The target is the small ribosomal subunit protein bS20 from Enterobacterales: MPNIQSAKKRMIQSLKRKKHNTSQRSMLRTFIKKVLNAINLGNKNTAKNAFFNMQIIIDRLANKKLIHKNKSARHKSKLIKRINNMK

The starting binder is an antibody Fv: VH: EVQLVQSGAEVKKPGESLKISCKGSGYTFTDDFIGWVRQMPGKGLEWMGDIFPDNSDTTYSEKFKVQVTISADKSISTAYLQWSSLKASDTAMYYCARIGLSTEPSEPPFGTYWGQGTLVTVSS VL: DIVMTQTPLSLSVTPGQPASISCRSSQSLVSGGFYSYLHWYLQKPGQSPQLLIYKVSDRASGVPDRFSGSGSGTDFTLKISRVEAEDVGVYYCSQYGPSSSTFGQGTKVEIK

The site is largely helical. The heavy chain meets target residues Gln24, Met27, Phe31 and Lys64, the light chain covers Lys48, Gln55 and Ile56, and both reach Phe52 and Arg60.

Binder residues carry the prefix H: (heavy) or L: (light) and are numbered sequentially along each chain; target residues have no prefix. Each variant is built on, and compared with, the incumbent, the best design so far. All structures and binding effects here are predicted, not measured.

## Variant 1

What does H:F33D/H:T58D do? Computed binding goes down sharply. H:Phe33 had rested against Ile57 and Arg60, and the H:Thr58 backbone had hydrogen-bonded to Lys64. The variant cannot be placed reliably, so lost aromatic packing is only a possible cause.

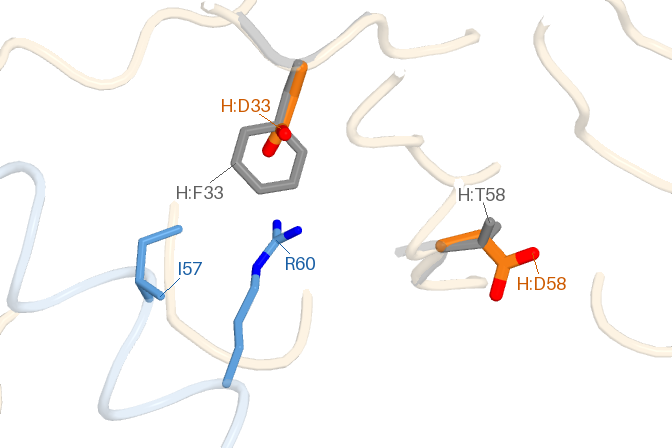
H:F33D/H:T58D overlaid on the earlier pose near Ile57 and Arg60, with old side chains gray, new ones orange and target residues blue. These views use one predicted model apiece and draw its polar contacts as dashes; some don't hold up in repeat predictions, and the text doesn't count them.

## Variant 2

How does H:N55E/L:Y37W fare? It comes out far behind in the prediction. H:Asn55 had only grazed the target, whereas L:Tyr37 had packed against Phe52, Gln55 and Ile56 and hydrogen-bonded to Gln55. With no dependable model of the complex, the effects of added charge and added bulk remain unclear.

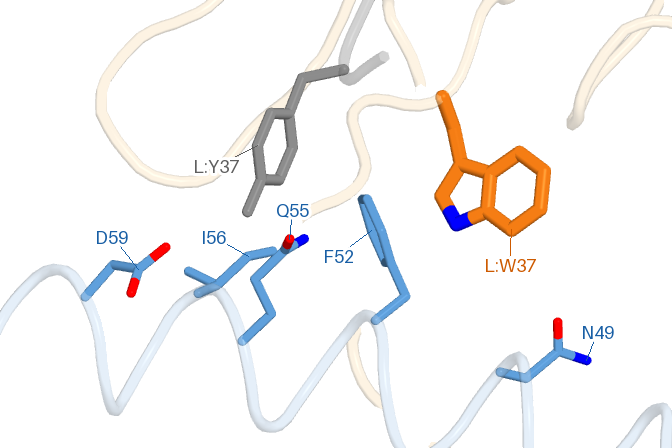
L:Y37W beside Phe52, Gln55 and Ile56.

## Variant 3

What follows from H:F33E/L:Y37I? The pair is predicted to be strongly deleterious. It removes the rings that lay against Ile57 and Phe52, respectively, and no trustworthy pose emerges. Either loss could be responsible.

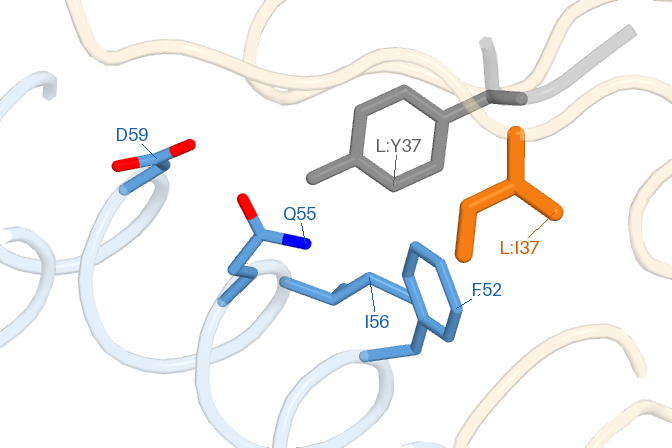
L:Y37I near Phe52, Gln55, Ile56 and Asp59.

## Variant 4

Does L:G32S change anything? It is predicted to be neutral and is not kept. The glycine brushed Gln55 and Ile80, and the serine finds no lasting partner for its hydroxyl.

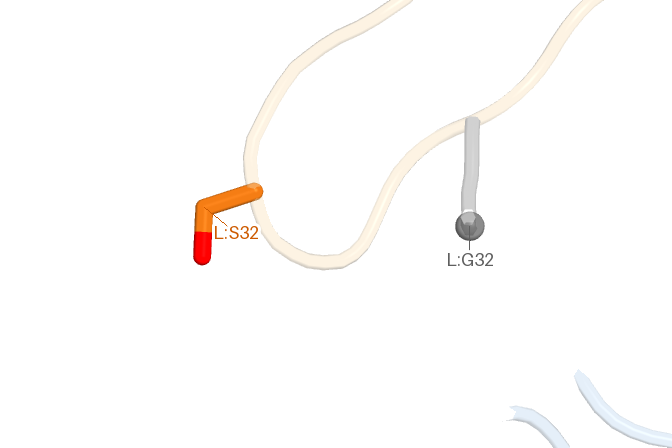
L:G32S, with the old binder overlaid on the new pose and no target residue near enough to draw.

## Variant 5

What about L:S99L? Computed binding stays about level, so the starting design remains the incumbent. Leucine packs against Asn63, which serine hardly reached, while L:Phe34 trades Ile80 for Asp59. A hydrophobic side chain may gain little from a polar partner.

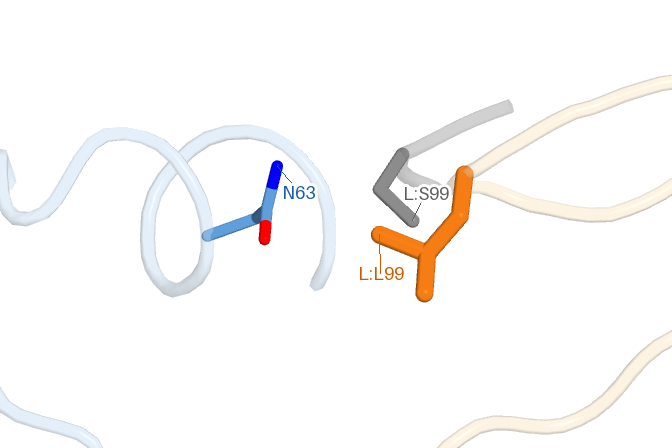
L:S99L next to Asn63.

## Variant 6

What is the effect of H:S102K? Computed binding goes up, and this becomes the incumbent. Serine only skimmed Asn53; now the backbones of H:Lys102 and H:Pro109 hydrogen-bond to it, replacing the bond from H:Leu101. H:Thr103 also reaches Lys34, while H:Phe110 leaves Phe52. The benefit may come from a reseated CDR-H3 loop, since the new charge forms no salt bridge with the target.

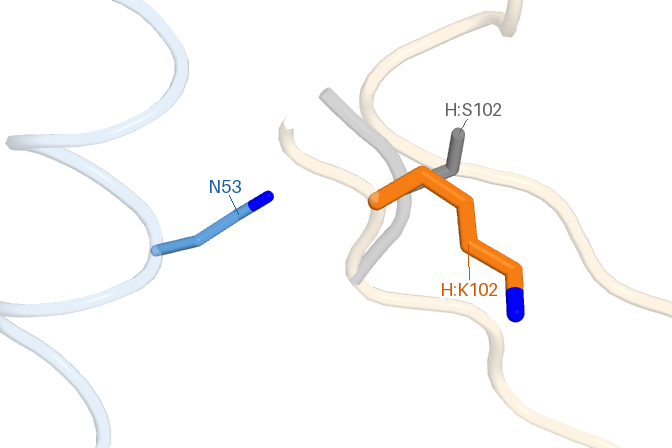
H:S102K next to Asn53.

## Variant 7

Next door, how does H:T103F compare? It comes out behind in the prediction. The ring keeps Lys34 and exchanges Ala50 for Phe31, while L:Lys55 loses its hydrogen bond to Asn49 and H:Asp57 its packing against Gln24. Accommodating the bulk may disturb distant contacts.

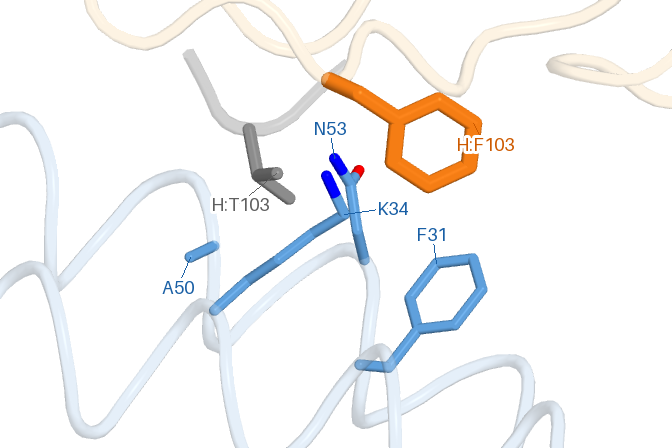
H:T103F among Phe31, Lys34, Ala50 and Asn53.

## Variant 8

What does L:Y35P do in CDR-L1? It is predicted to be neutral and is not retained. Tyrosine lay against Phe52 and Gln55, whereas proline just grazes Phe52. Other shifts, including a hydrogen bond from L:Ser31 to Gln55, may compensate.

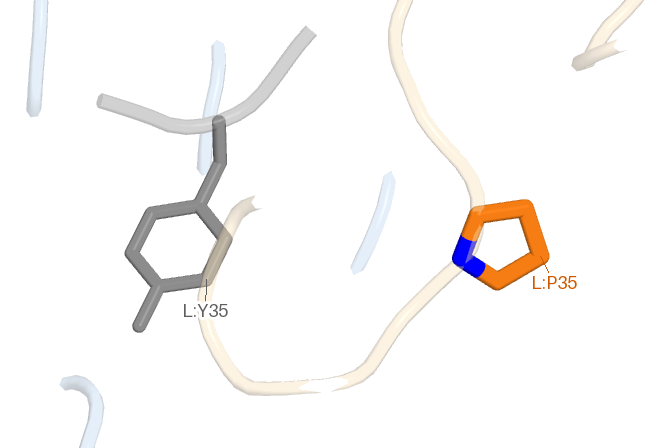
L:Y35P, with the old binder superimposed on the new pose and no target residue within drawing range.

## Variant 9

How does L:Y37W behave alone? Computed binding goes down. Tryptophan contacts Phe52 as tyrosine did, but H:Lys102 loses its backbone bond to Asn53 and H:Thr103 leaves Lys34. The wider ring plausibly shifts how CDR-H3 meets the target.

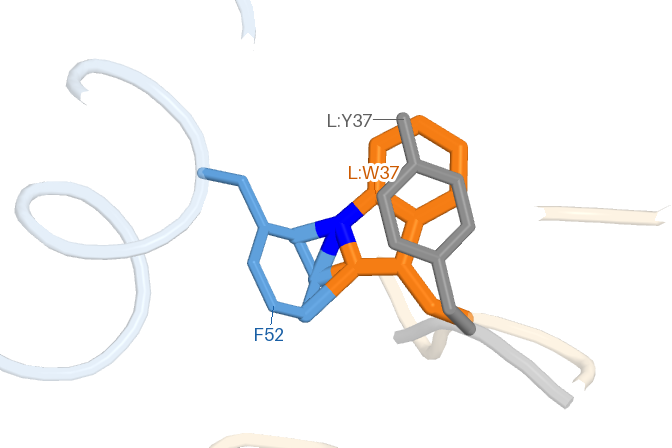
L:Y37W against Phe52.

## Variant 10

What happens with H:D57Q/L:Y96F? The pair comes out level in the prediction, leaving the incumbent in place. H:Gln57 still touches Gln24 but gives up the hydrogen bond there and the salt bridges to Arg60 and Lys64. L:Phe96 keeps Ile56 and adds packing against Arg60, which also bonds to the L:Gly97 backbone. Gains and losses may cancel.

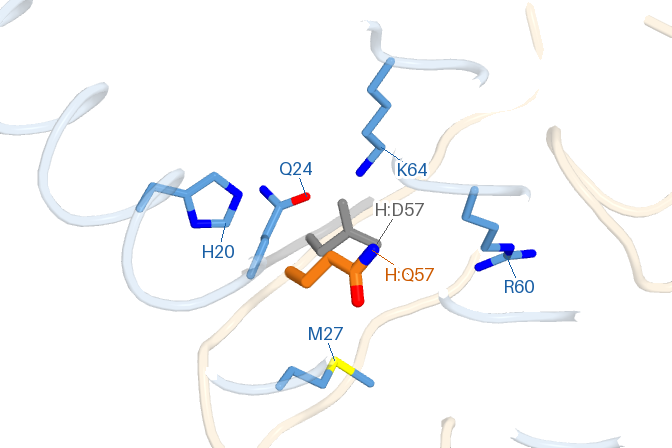
H:D57Q with Gln24, Met27, Arg60 and Lys64.

## Variant 11

Where does L:G32S/L:Y37R land? It comes out ahead in the prediction, and both substitutions are carried forward. L:Ser32 hydrogen-bonds to Gln55, where glycine had no stable contact. L:Arg37 keeps the tyrosine's contact with Phe52 and adds Ile56, a reminder that arginine's long side chain can pack as well as carry charge.

Nearby, L:Phe34 gains Ile83 and L:Tyr35 gains Lys48, while Arg60 swaps some heavy-chain contacts for a hydrogen bond with L:Tyr96. L:G32S alone was neutral on an earlier background, which hints at a role for arginine but does not isolate it.

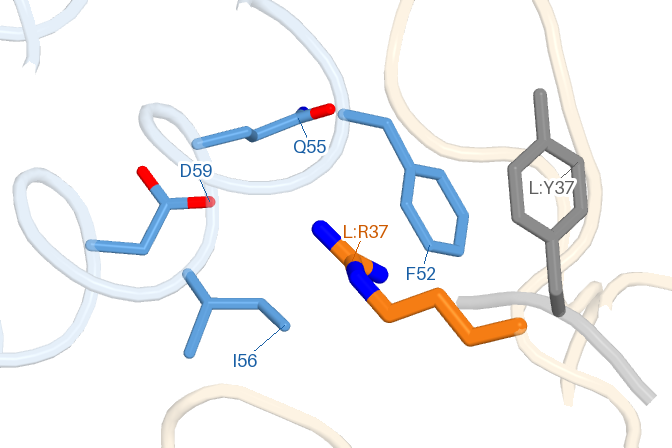
L:Y37R with Phe52, Gln55, Ile56 and Asp59.

## Variant 12

What does L:Y35N bring? It is predicted to be deleterious. Tyrosine packed against Lys48 and Phe52, but the shorter asparagine only brushes Asn49 and Phe52, and H:Pro105 loses Thr46. Proline was tolerated here before the Lys48 contact formed, so the ring may matter more in this incumbent.

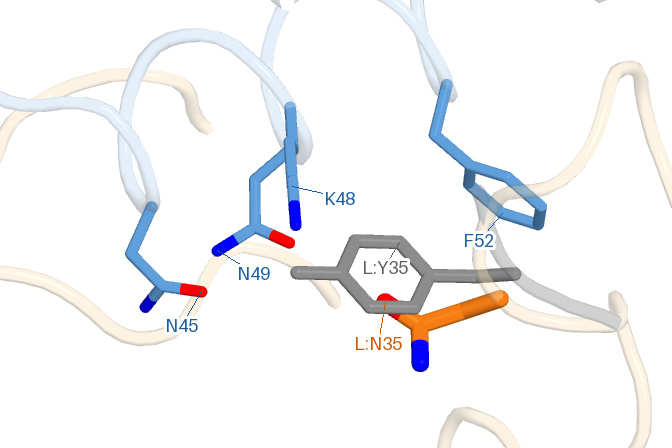
L:Y35N near Asn45, Lys48, Asn49 and Phe52.

## Variant 13

How does CDR-H3 respond to H:P105Y? Computed binding goes down steeply. Proline sat against Thr46, while tyrosine makes no persistent contact. H:Thr103 also loses Ala50, and H:Pro109 its bond to Asn53. Proline restricts the backbone, so it probably helps hold the loop in shape.

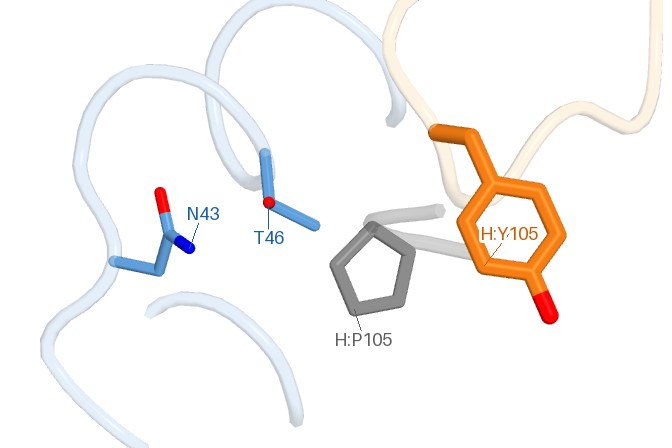
H:P105Y near Asn43 and Thr46.

## Variant 14

What is the result of L:S31G? Computed binding is essentially unchanged, and serine stays. Both L:Ser31 and L:Ser32 had hydrogen-bonded to Gln55, and those bonds vanish. They seem to contribute little, perhaps because water can replace them.

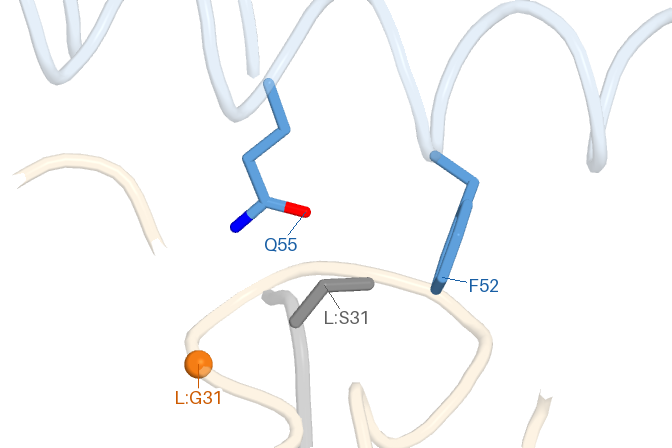
L:S31G beside Phe52 and Gln55.

## Variant 15

How does H:D50Y fare in CDR-H2? It is predicted to be strongly deleterious. Aspartate formed a salt bridge with Arg60, and the variant has no reliable placement. Lost charge pairing, crowding by the ring or both could explain this.

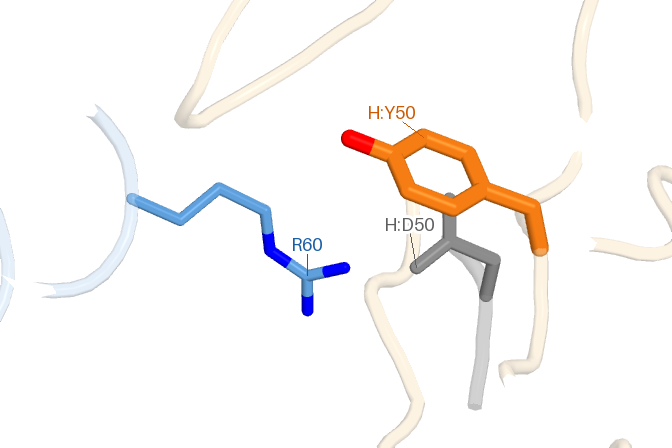
H:D50Y next to Arg60.

## Variant 16

What comes of L:S32N/L:R37Y? It falls behind in the prediction. L:Asn32 loses the serine's bond to Gln55, although the restored tyrosine makes its own and still covers Phe52 and Ile56. L:Phe34 leaves Lys48 and Ile83, and Arg60 trades its L:Tyr96 bond for heavy-chain contacts. This suggests that the serine and arginine pair acts through the surrounding fit.

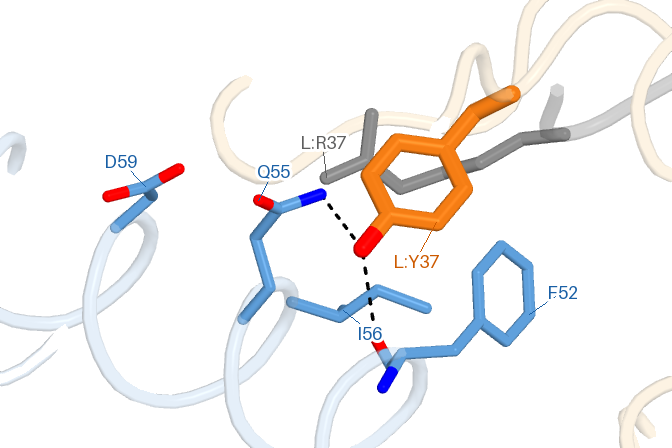
L:R37Y among Phe52, Gln55, Ile56 and Asp59.

## Variant 17

What does H:S56A/L:Y96R do? Computed binding goes down by a wide margin. H:Ala56 loses only a glancing touch on His20. L:Arg96 keeps Ile56 but loses the hydrogen bond to Arg60, and CDR-H3 contacts with Ile56 and Lys34 disappear. Repulsion between L:Arg96 and Arg60 is plausible, though neither substitution is tested alone.

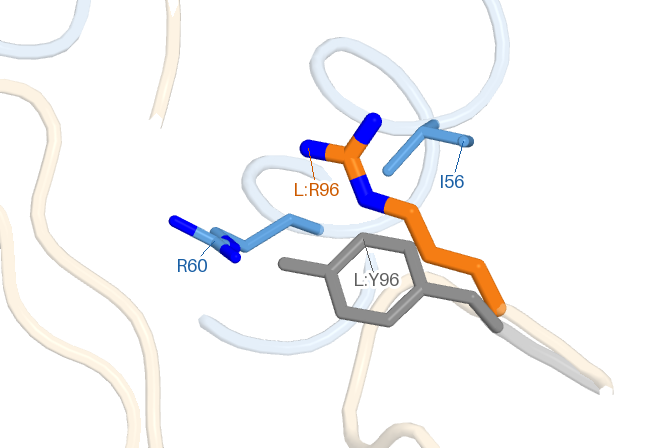
L:Y96R beside Ile56 and Arg60.

## What the target wants

The best design carries H:S102K/L:G32S/L:Y37R and comes out far ahead of the start in the prediction, with moderate confidence in its modelled interface.

Its sequence is: VH: EVQLVQSGAEVKKPGESLKISCKGSGYTFTDDFIGWVRQMPGKGLEWMGDIFPDNSDTTYSEKFKVQVTISADKSISTAYLQWSSLKASDTAMYYCARIGLKTEPSEPPFGTYWGQGTLVTVSS VL: DIVMTQTPLSLSVTPGQPASISCRSSQSLVSSGFYSRLHWYLQKPGQSPQLLIYKVSDRASGVPDRFSGSGSGTDFTLKISRVEAEDVGVYYCSQYGPSSSTFGQGTKVEIK

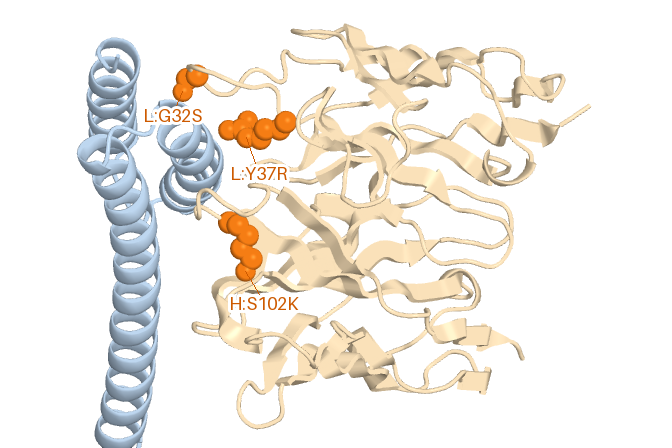
The final complex, with the target pale blue, the binder pale orange and the substituted side chains as orange spheres.

Around Arg60, the predictions favor an acidic H:Asp50 and an uncharged aromatic at L:96, with H:Phe33 against neighboring Ile57. Along Thr46, Ala50 and Asn53, they favor a CDR-H3 with H:Lys102, a compact H:Thr103 and a rigid H:Pro105, presenting backbone groups to Asn53. Over Lys48, Phe52 and Ile56, they favor packing by an aromatic L:Tyr35 and a long, flexible L:Arg37, accompanied by L:Ser32. The serine hydrogen bonds to Gln55 appear dispensable.

The predictions disfavor large rings at H:50, H:103 and H:105, tryptophan at L:37 and asparagine at L:35. Acids at H:33 and arginine at L:96 also look best avoided, although that evidence comes only from paired substitutions.